A binder for this site on the TnsA endonuclease N-terminal domain-containing protein from Burkholderiaceae faces a mixed chemical problem. It must cover nonpolar patches on the target's helices while accommodating the lysine and arginines beside them, whose charged tips need water or polar partners.

Target sequence: MAQFESLVELKALQALEVAPSVKSITTQPRVFEYTEGARRRRYTPDVEIEVEIGAAIEAVFLEVKDDETFTPDSEAAERIQAALPHLRQQGERLHIVLRSDLIANELDQKLALILGQRPRRIRFRTDIDPTIWDPEMGTVPSADIQQRWEDAKRECDELLRRIMNRDPDDLLPVSTR

The starting design, a 69-residue minibinder: GILDYILNNFSKEELSVIFVLLIDFLDDIEDYLEEKAKETGNFEKYKEEMEEVLDKIDEVREKFTKKLQ

Folding the sequences together gives this model.
Amino acid sequence: MAQFESLVELKALQALEVAPSVKSITTQPRVFEYTEGARRRRYTPDVEIEVEIGAAIEAVFLEVKDDETFTPDSEAAERIQAALPHLRQQGERLHIVLRSDLIANELDQKLALILGQRPRRIRFRTDIDPTIWDPEMGTVPSADIQQRWEDAKRECDELLRRIMNRDPDDLLPVSTR
Amino acid sequence: GILDYILNNFSKEELSVIFVLLIDFLDDIEDYLEEKAKETGNFEKYKEEMEEVLDKIDEVREKFTKKLQ
């Protein structure tokens, strides 16, 4: 179901765009190469973000997965489990974002309503006064929409904090077999 | 039309992504038309197309907001 994983990635990007602590977002940011036996393997995380933590900005890699298809015995879990020690050896952080994280408390619908109604950057209409085209003078959201923006920002930062506090090993196969 | 088909054949989870993508796409078209009008100085040439884009944006917002609320 590549279509579902694609939709989950887009939901993740929407939440990350809104989260104030997220300073940058890069999709398919970097290929990590490593050796597994005689085989060279490659791993590309879905997303890299730069996150403000206190006074510092840290790079964090994210894998975005759908809980319904991502199980400990899935190909994706094996791929992440194989790559994770190599990322950690290089000092990189990797966390897993789940579809359930992104839709909890109808977050995805709240974000769609806000992002779909954000002020248009530039408009051109037959009867529009040219001075209204000042980007700083764009459409001002109602107080209700402004409040929803502030709530969404807080909710997205709290979500990111929960994701980063979750150990990705808890979502992967037990390695003692 | 096609918009009503989309609204009636996808889940709210899917529509929440589609809404933002449609608006971003229409915003890009709006930006393109505005850029061309500025480059050529010929706002009359692009006026009708711009009005159609802006009307579509309003329609998408109205219908998706109603569906997702």

Every structure and binding outcome here is computed, and none is measured. Each variant is made from, and compared with, the incumbent, the best design so far. Changes carry forward only when their variant becomes the incumbent.

## Variant 1

What would you expect if E34L, K47N and E51N were applied to the binder?

Result: Expect roughly unchanged binding, so the starting design stays. None of the original residues holds a steady target contact. Binder L34 now rests against target W133, N51 hydrogen-bonds to target T126, and N47 grazes the same region. New contacts do not guarantee a net gain.

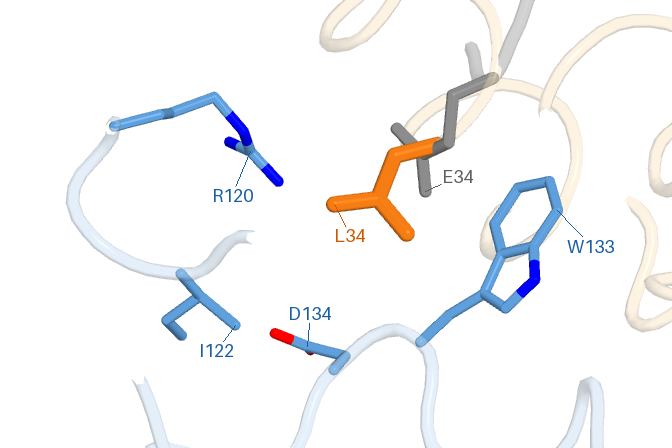
E34L near target R120, I122 and W133, with the old side chain gray, the new one orange and target residues blue. Only one of the repeated predictions is pictured each time, with dashes for its possible hydrogen bonds; the description keeps to bonds found in a majority of the models.

## Variant 2

Do E13D, E51F and R61F leave binding unchanged?

Result: No, predicted binding falls sharply. In the incumbent, binder E13 forms a salt bridge with target R99, and binder R61 hydrogen-bonds to the target backbone at G116 and R118. Aspartate has less reach and phenylalanine cannot donate those bonds, but with no reliable pose for the variant, either explanation is an inference.

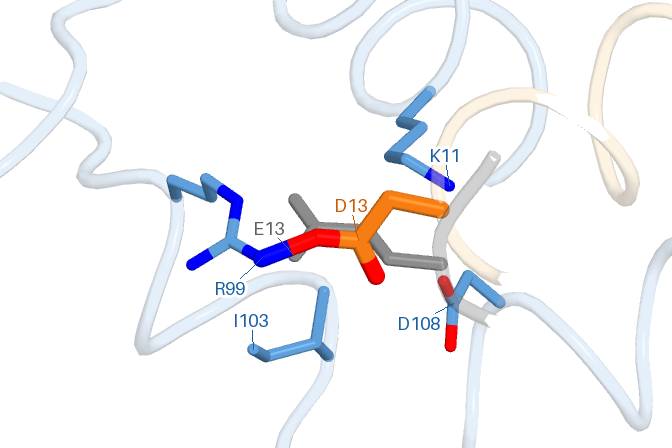
E13D beside target K11, R99, I103 and D108.

## Variant 3

Give a verdict on F19E with D24E: tighter, looser or the same?

Result: Much looser, by prediction, with no dependable pose. Binder F19 normally covers target A112 and G116, while binder D24 has no steady partner. Placing a charge against that small nonpolar patch is the likelier cost.

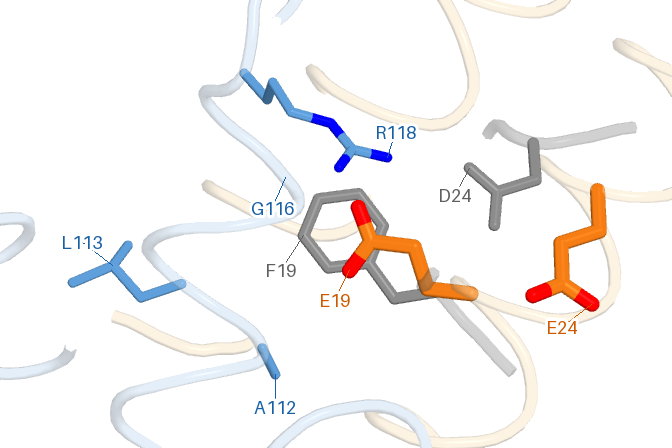
F19E and D24E with target A112, L113, G116 and R118.

## Variant 4

Does the E13M, V17P variant bind more tightly than the incumbent?

Result: No, it is predicted to bind far less tightly, and its placement is uncertain. Methionine cannot keep the salt bridge to target R99. Proline replaces a valine nestled against target L7, L10 and K11, and may also distort the binder's second helix.

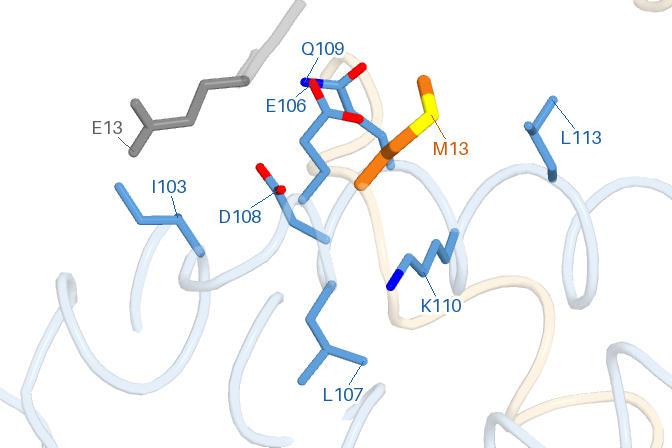
E13M laid onto the earlier design's pose, near target I103, D108 and Q109.

## Variant 5

Do E13Y, Y46V and L54V reduce the binder's affinity?

Result: No, they raise predicted affinity, and this variant becomes the incumbent. Binder Y13 keeps the contacts with target K11 and I103, trades the R99 salt bridge for a hydrogen bond, and adds packing on target L7. Binder position 46 still has no steady partner, and position 54 still meets target R125. The ring's wider coverage may help, though no change is tested alone.

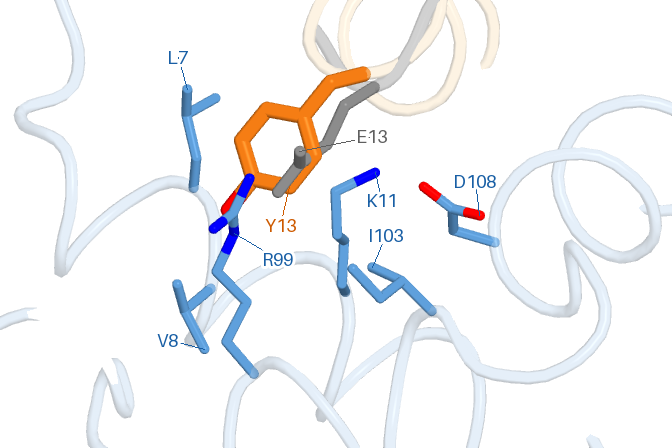
E13Y among target L7, K11, R99 and I103.

## Variant 6

If K12I, E34I and R61L were made, would binding suffer?

Result: Yes, modelled binding suffers badly, and no clear pose emerges. In the incumbent, binder K12 lies against target Q109, E34 now pairs with target R123, and R61 bonds to the target backbone. Nonpolar side chains can supply neither the salt bridge nor those hydrogen bonds, which may explain the loss.

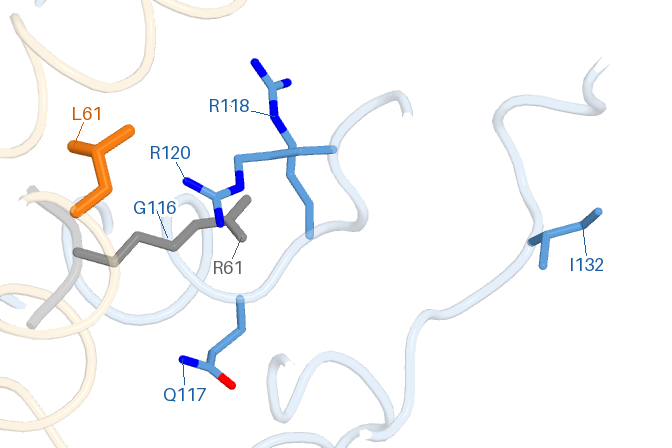
R61L near target G116, Q117, R118 and R120.

## Variant 7

What would you expect from K12M, F19W and F43H?

Result: Expect much weaker binding. Binder F43 only brushes target R123, so suspicion falls on the other changes. Tryptophan may be too bulky against target A112 and G116, or methionine may suit target Q109 poorly. The pose is too uncertain to decide.

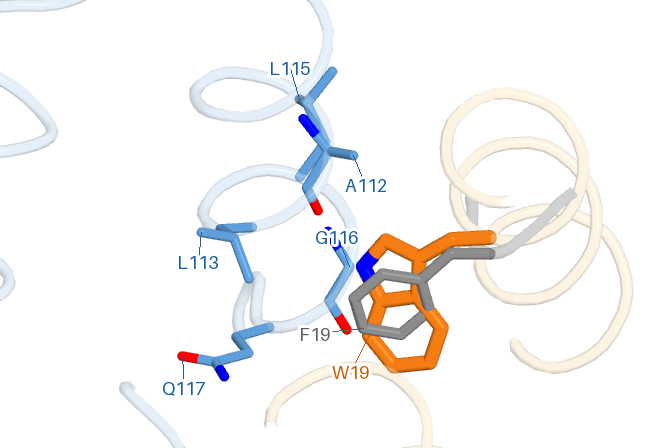
F19W laid onto the earlier design's pose, near target A112, L115 and G116.

## Variant 8

Do E30K and V54I leave binding unchanged?

Result: Yes, predicted binding is about the same, and the incumbent stays. Binder positions 30 and 54 lose their packing on target R120 and R125 respectively, and binder E34 loses its salt bridge to target R123. These contacts appear dispensable in this design.

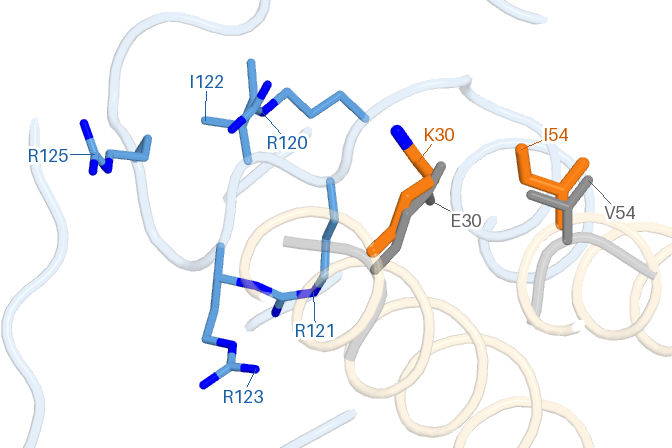
E30K and V54I with target R120, R123 and R125.

## Variant 9

Give a verdict on Y13E, E30Y and F43K: tighter, looser or the same?

Result: About the same, as computed, so nothing carries forward. Binder E13 regains the salt bridge to target R99, Y30 keeps the packing on target R120, and K43 has no steady partner. Target R123 pairs with binder D28 instead of E34. Either tyrosine 13 offers little over glutamate, or the other changes offset its removal.

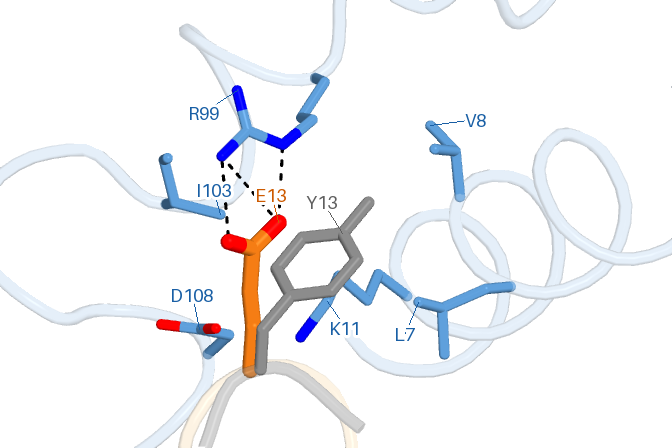
Y13E among target L7, K11, R99 and I103.

## Variant 10

Does the K12H, E34D variant bind more tightly than the incumbent?

Result: No, far less tightly in the prediction, with no trustworthy pose. Histidine may fit poorly against target Q109, and aspartate may fall short of target R123. Since variants 8 and 9 lose that salt bridge harmlessly, binder position 12 is the stronger suspect.

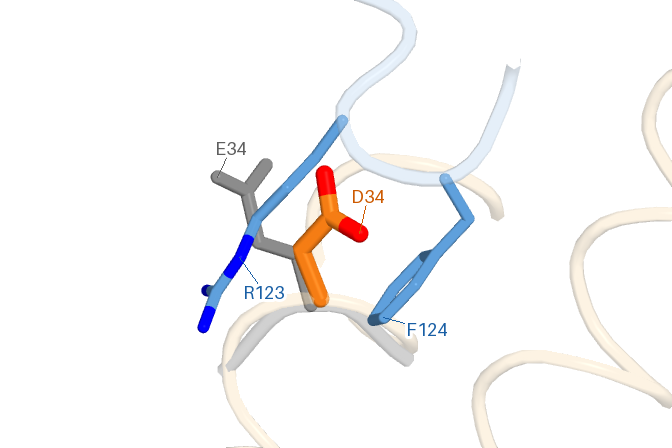
E34D laid onto the earlier design's pose, near target R123 and F124.

## Variant 11

Do Y13F, V17T and L68Y reduce affinity?

Result: Yes, predicted affinity drops greatly, and the pose is unresolved. Binder position 13 loses the hydroxyl that can bond to target R99, threonine brings polarity to the patch at target L7 and L10, and tyrosine enlarges the residue facing target L113. Any of these could contribute.

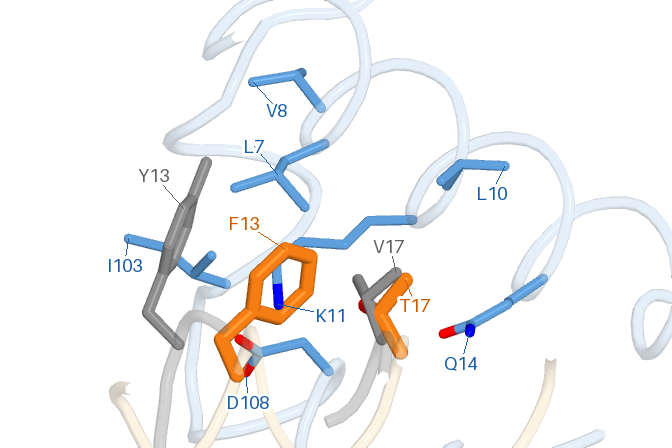
Y13F and V17T laid onto the earlier design's pose, near target L7, L10 and K11.

## Variant 12

If D27Q and R61Y were made, would binding suffer?

Result: Yes, computed binding suffers heavily. Binder D27's salt bridge to target R120 gives way to a glancing contact between Q27 and target R118. Binder Y61 hydrogen-bonds to target Q117 but lacks arginine's bonds to the G116 and R118 backbone, and binder T65 loses its bond to Q117. Arginine's several donors plausibly suit the exposed carbonyls at a helix end better than one hydroxyl does.

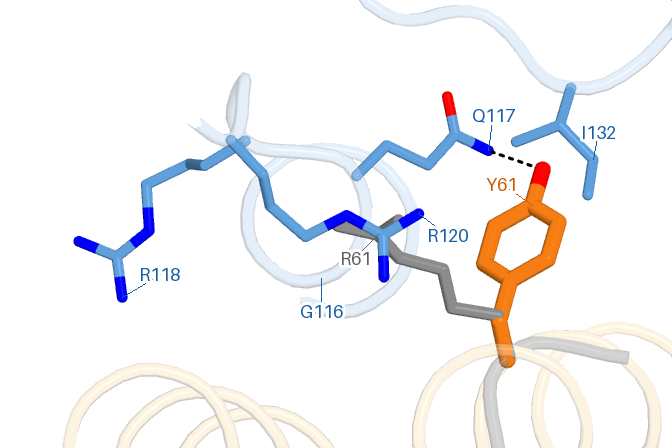
R61Y beside target G116, Q117 and R118.

## Variant 13

What would you expect from Y13F together with R61A?

Result: Expect far weaker binding. No pose is reliable, but these side chains cannot keep the hydrogen bonds to target R99 or to the backbone of G116 and R118. Two separate parts of the interface may therefore loosen together.

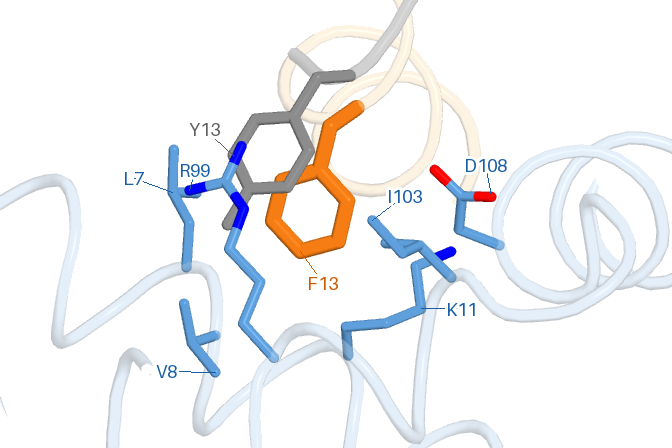
Y13F among target L7, K11, R99 and I103.

## Variant 14

Do D27H and D28E leave binding unchanged?

Result: No, predicted binding rises greatly, making this the incumbent. Binder H27 gives up aspartate's salt bridge and lies against target P119 as well as R120, while binder position 28 still lacks a steady partner. Binder E34 now pairs with target R120, and R61 gains a bond to the target backbone at Q117. A ring against proline may seat this loop better, although D28E could contribute indirectly.

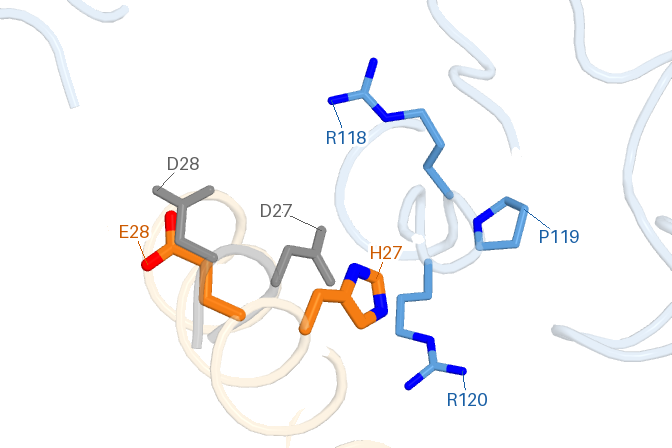
D27H and D28E with target R118, P119 and R120.

## Variant 15

Give a verdict on F19Y, H27D and E30F: tighter, looser or the same?

Result: Looser, as modelled. Binder Y19 adds contact with target L113, D27 recovers the R120 salt bridge but leaves target P119, and F30 meets target F124 and W133 instead of R120. Binder E34 also loses its pairing with R120. The new contacts apparently fail to repay the altered grip on the loop.

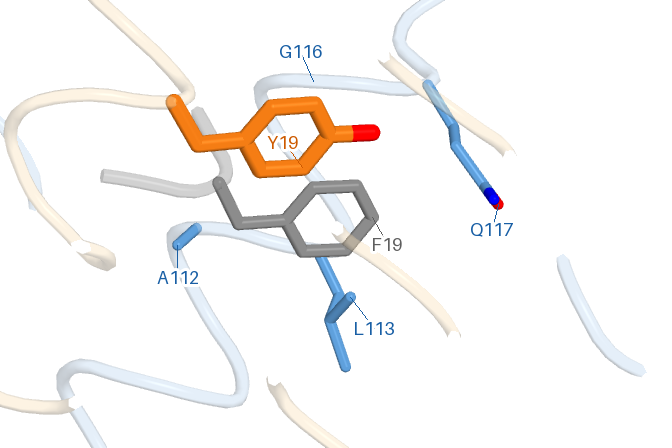
F19Y near target A112, L113 and G116.

## Variant 16

Does the Y13V, I23T variant bind more tightly than the incumbent?

Result: No, it is expected to bind much less tightly, and it has no settled placement. Valine is probably too short to span target L7, K11, R99 and I103 as tyrosine does. Threonine also offers target G116 less nonpolar surface than isoleucine.

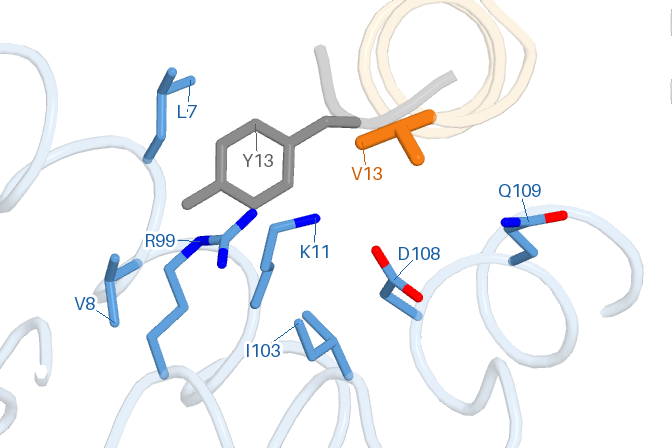
Y13V among target L7, K11, R99 and I103.

## Variant 17

Do F19D, I23E and D31E reduce affinity?

Result: Yes, predicted affinity falls steeply, with no convincing pose. Carboxylates replace the binder's nonpolar cover over target A112 and G116, where shedding their water would probably be costly. D31E keeps its charge but could disturb the salt bridge to target R120.

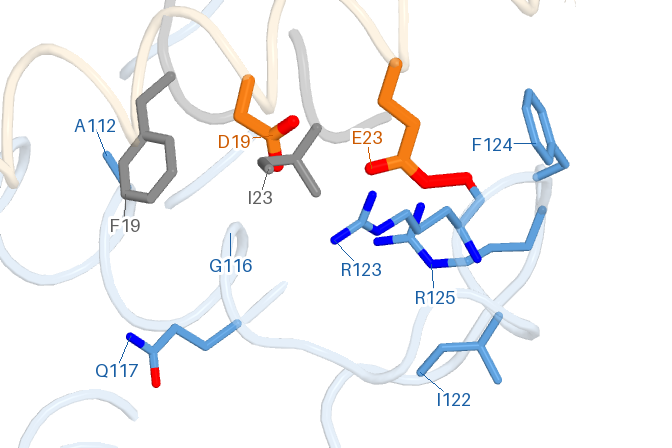
F19D and I23E with target A112, G116 and Q117.

## What the target wants

The best design overall is variant 14, which carries E13Y, D27H, D28E, Y46V and L54V. It has a confidently modelled interface and is predicted to bind far better than the start.

Final sequence: GILDYILNNFSKYELSVIFVLLIDFLHEIEDYLEEKAKETGNFEKVKEEMEEVVDKIDEVREKFTKKLQ

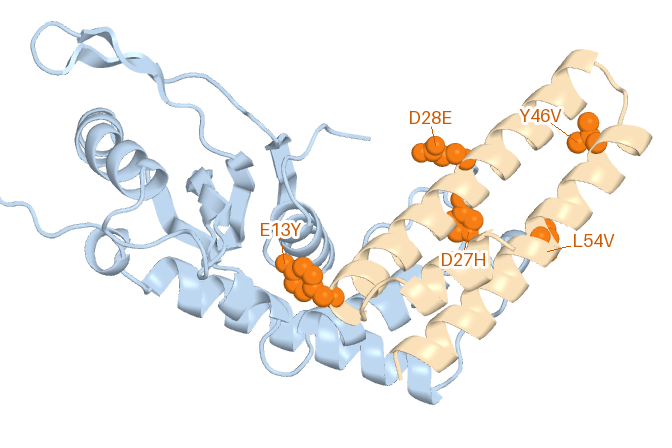
The final complex, with the target pale blue, the binder pale orange and side chains that differ from the start as orange spheres.

The predictions favor a nonpolar stripe on the binder's second helix: V17 against target L7, L10 and K11, and F19, V20 and I23 across target A112, L115 and G116. Beside it, binder position 13 does best with a side chain that both packs and offers target R99 a polar partner, as tyrosine and glutamate do. Binder K12 is worth keeping against target Q109, since every variant replacing it fares poorly.

At the target's loop, they favor binder H27 against P119 and R120, with the acidic binder residues E30, D31 and E34 around R120. On the third helix, they favor keeping R61 to bond with the target backbone from G116 to R118, while binder T65 and L68 cover target L113.

They disfavor charge or proline in the nonpolar stripe, short side chains or those lacking a polar tip at binder position 13, and replacement of R61. Extra contacts toward target W133 bring no evident benefit. Because every variant combines changes, each preference for a single position remains an inference.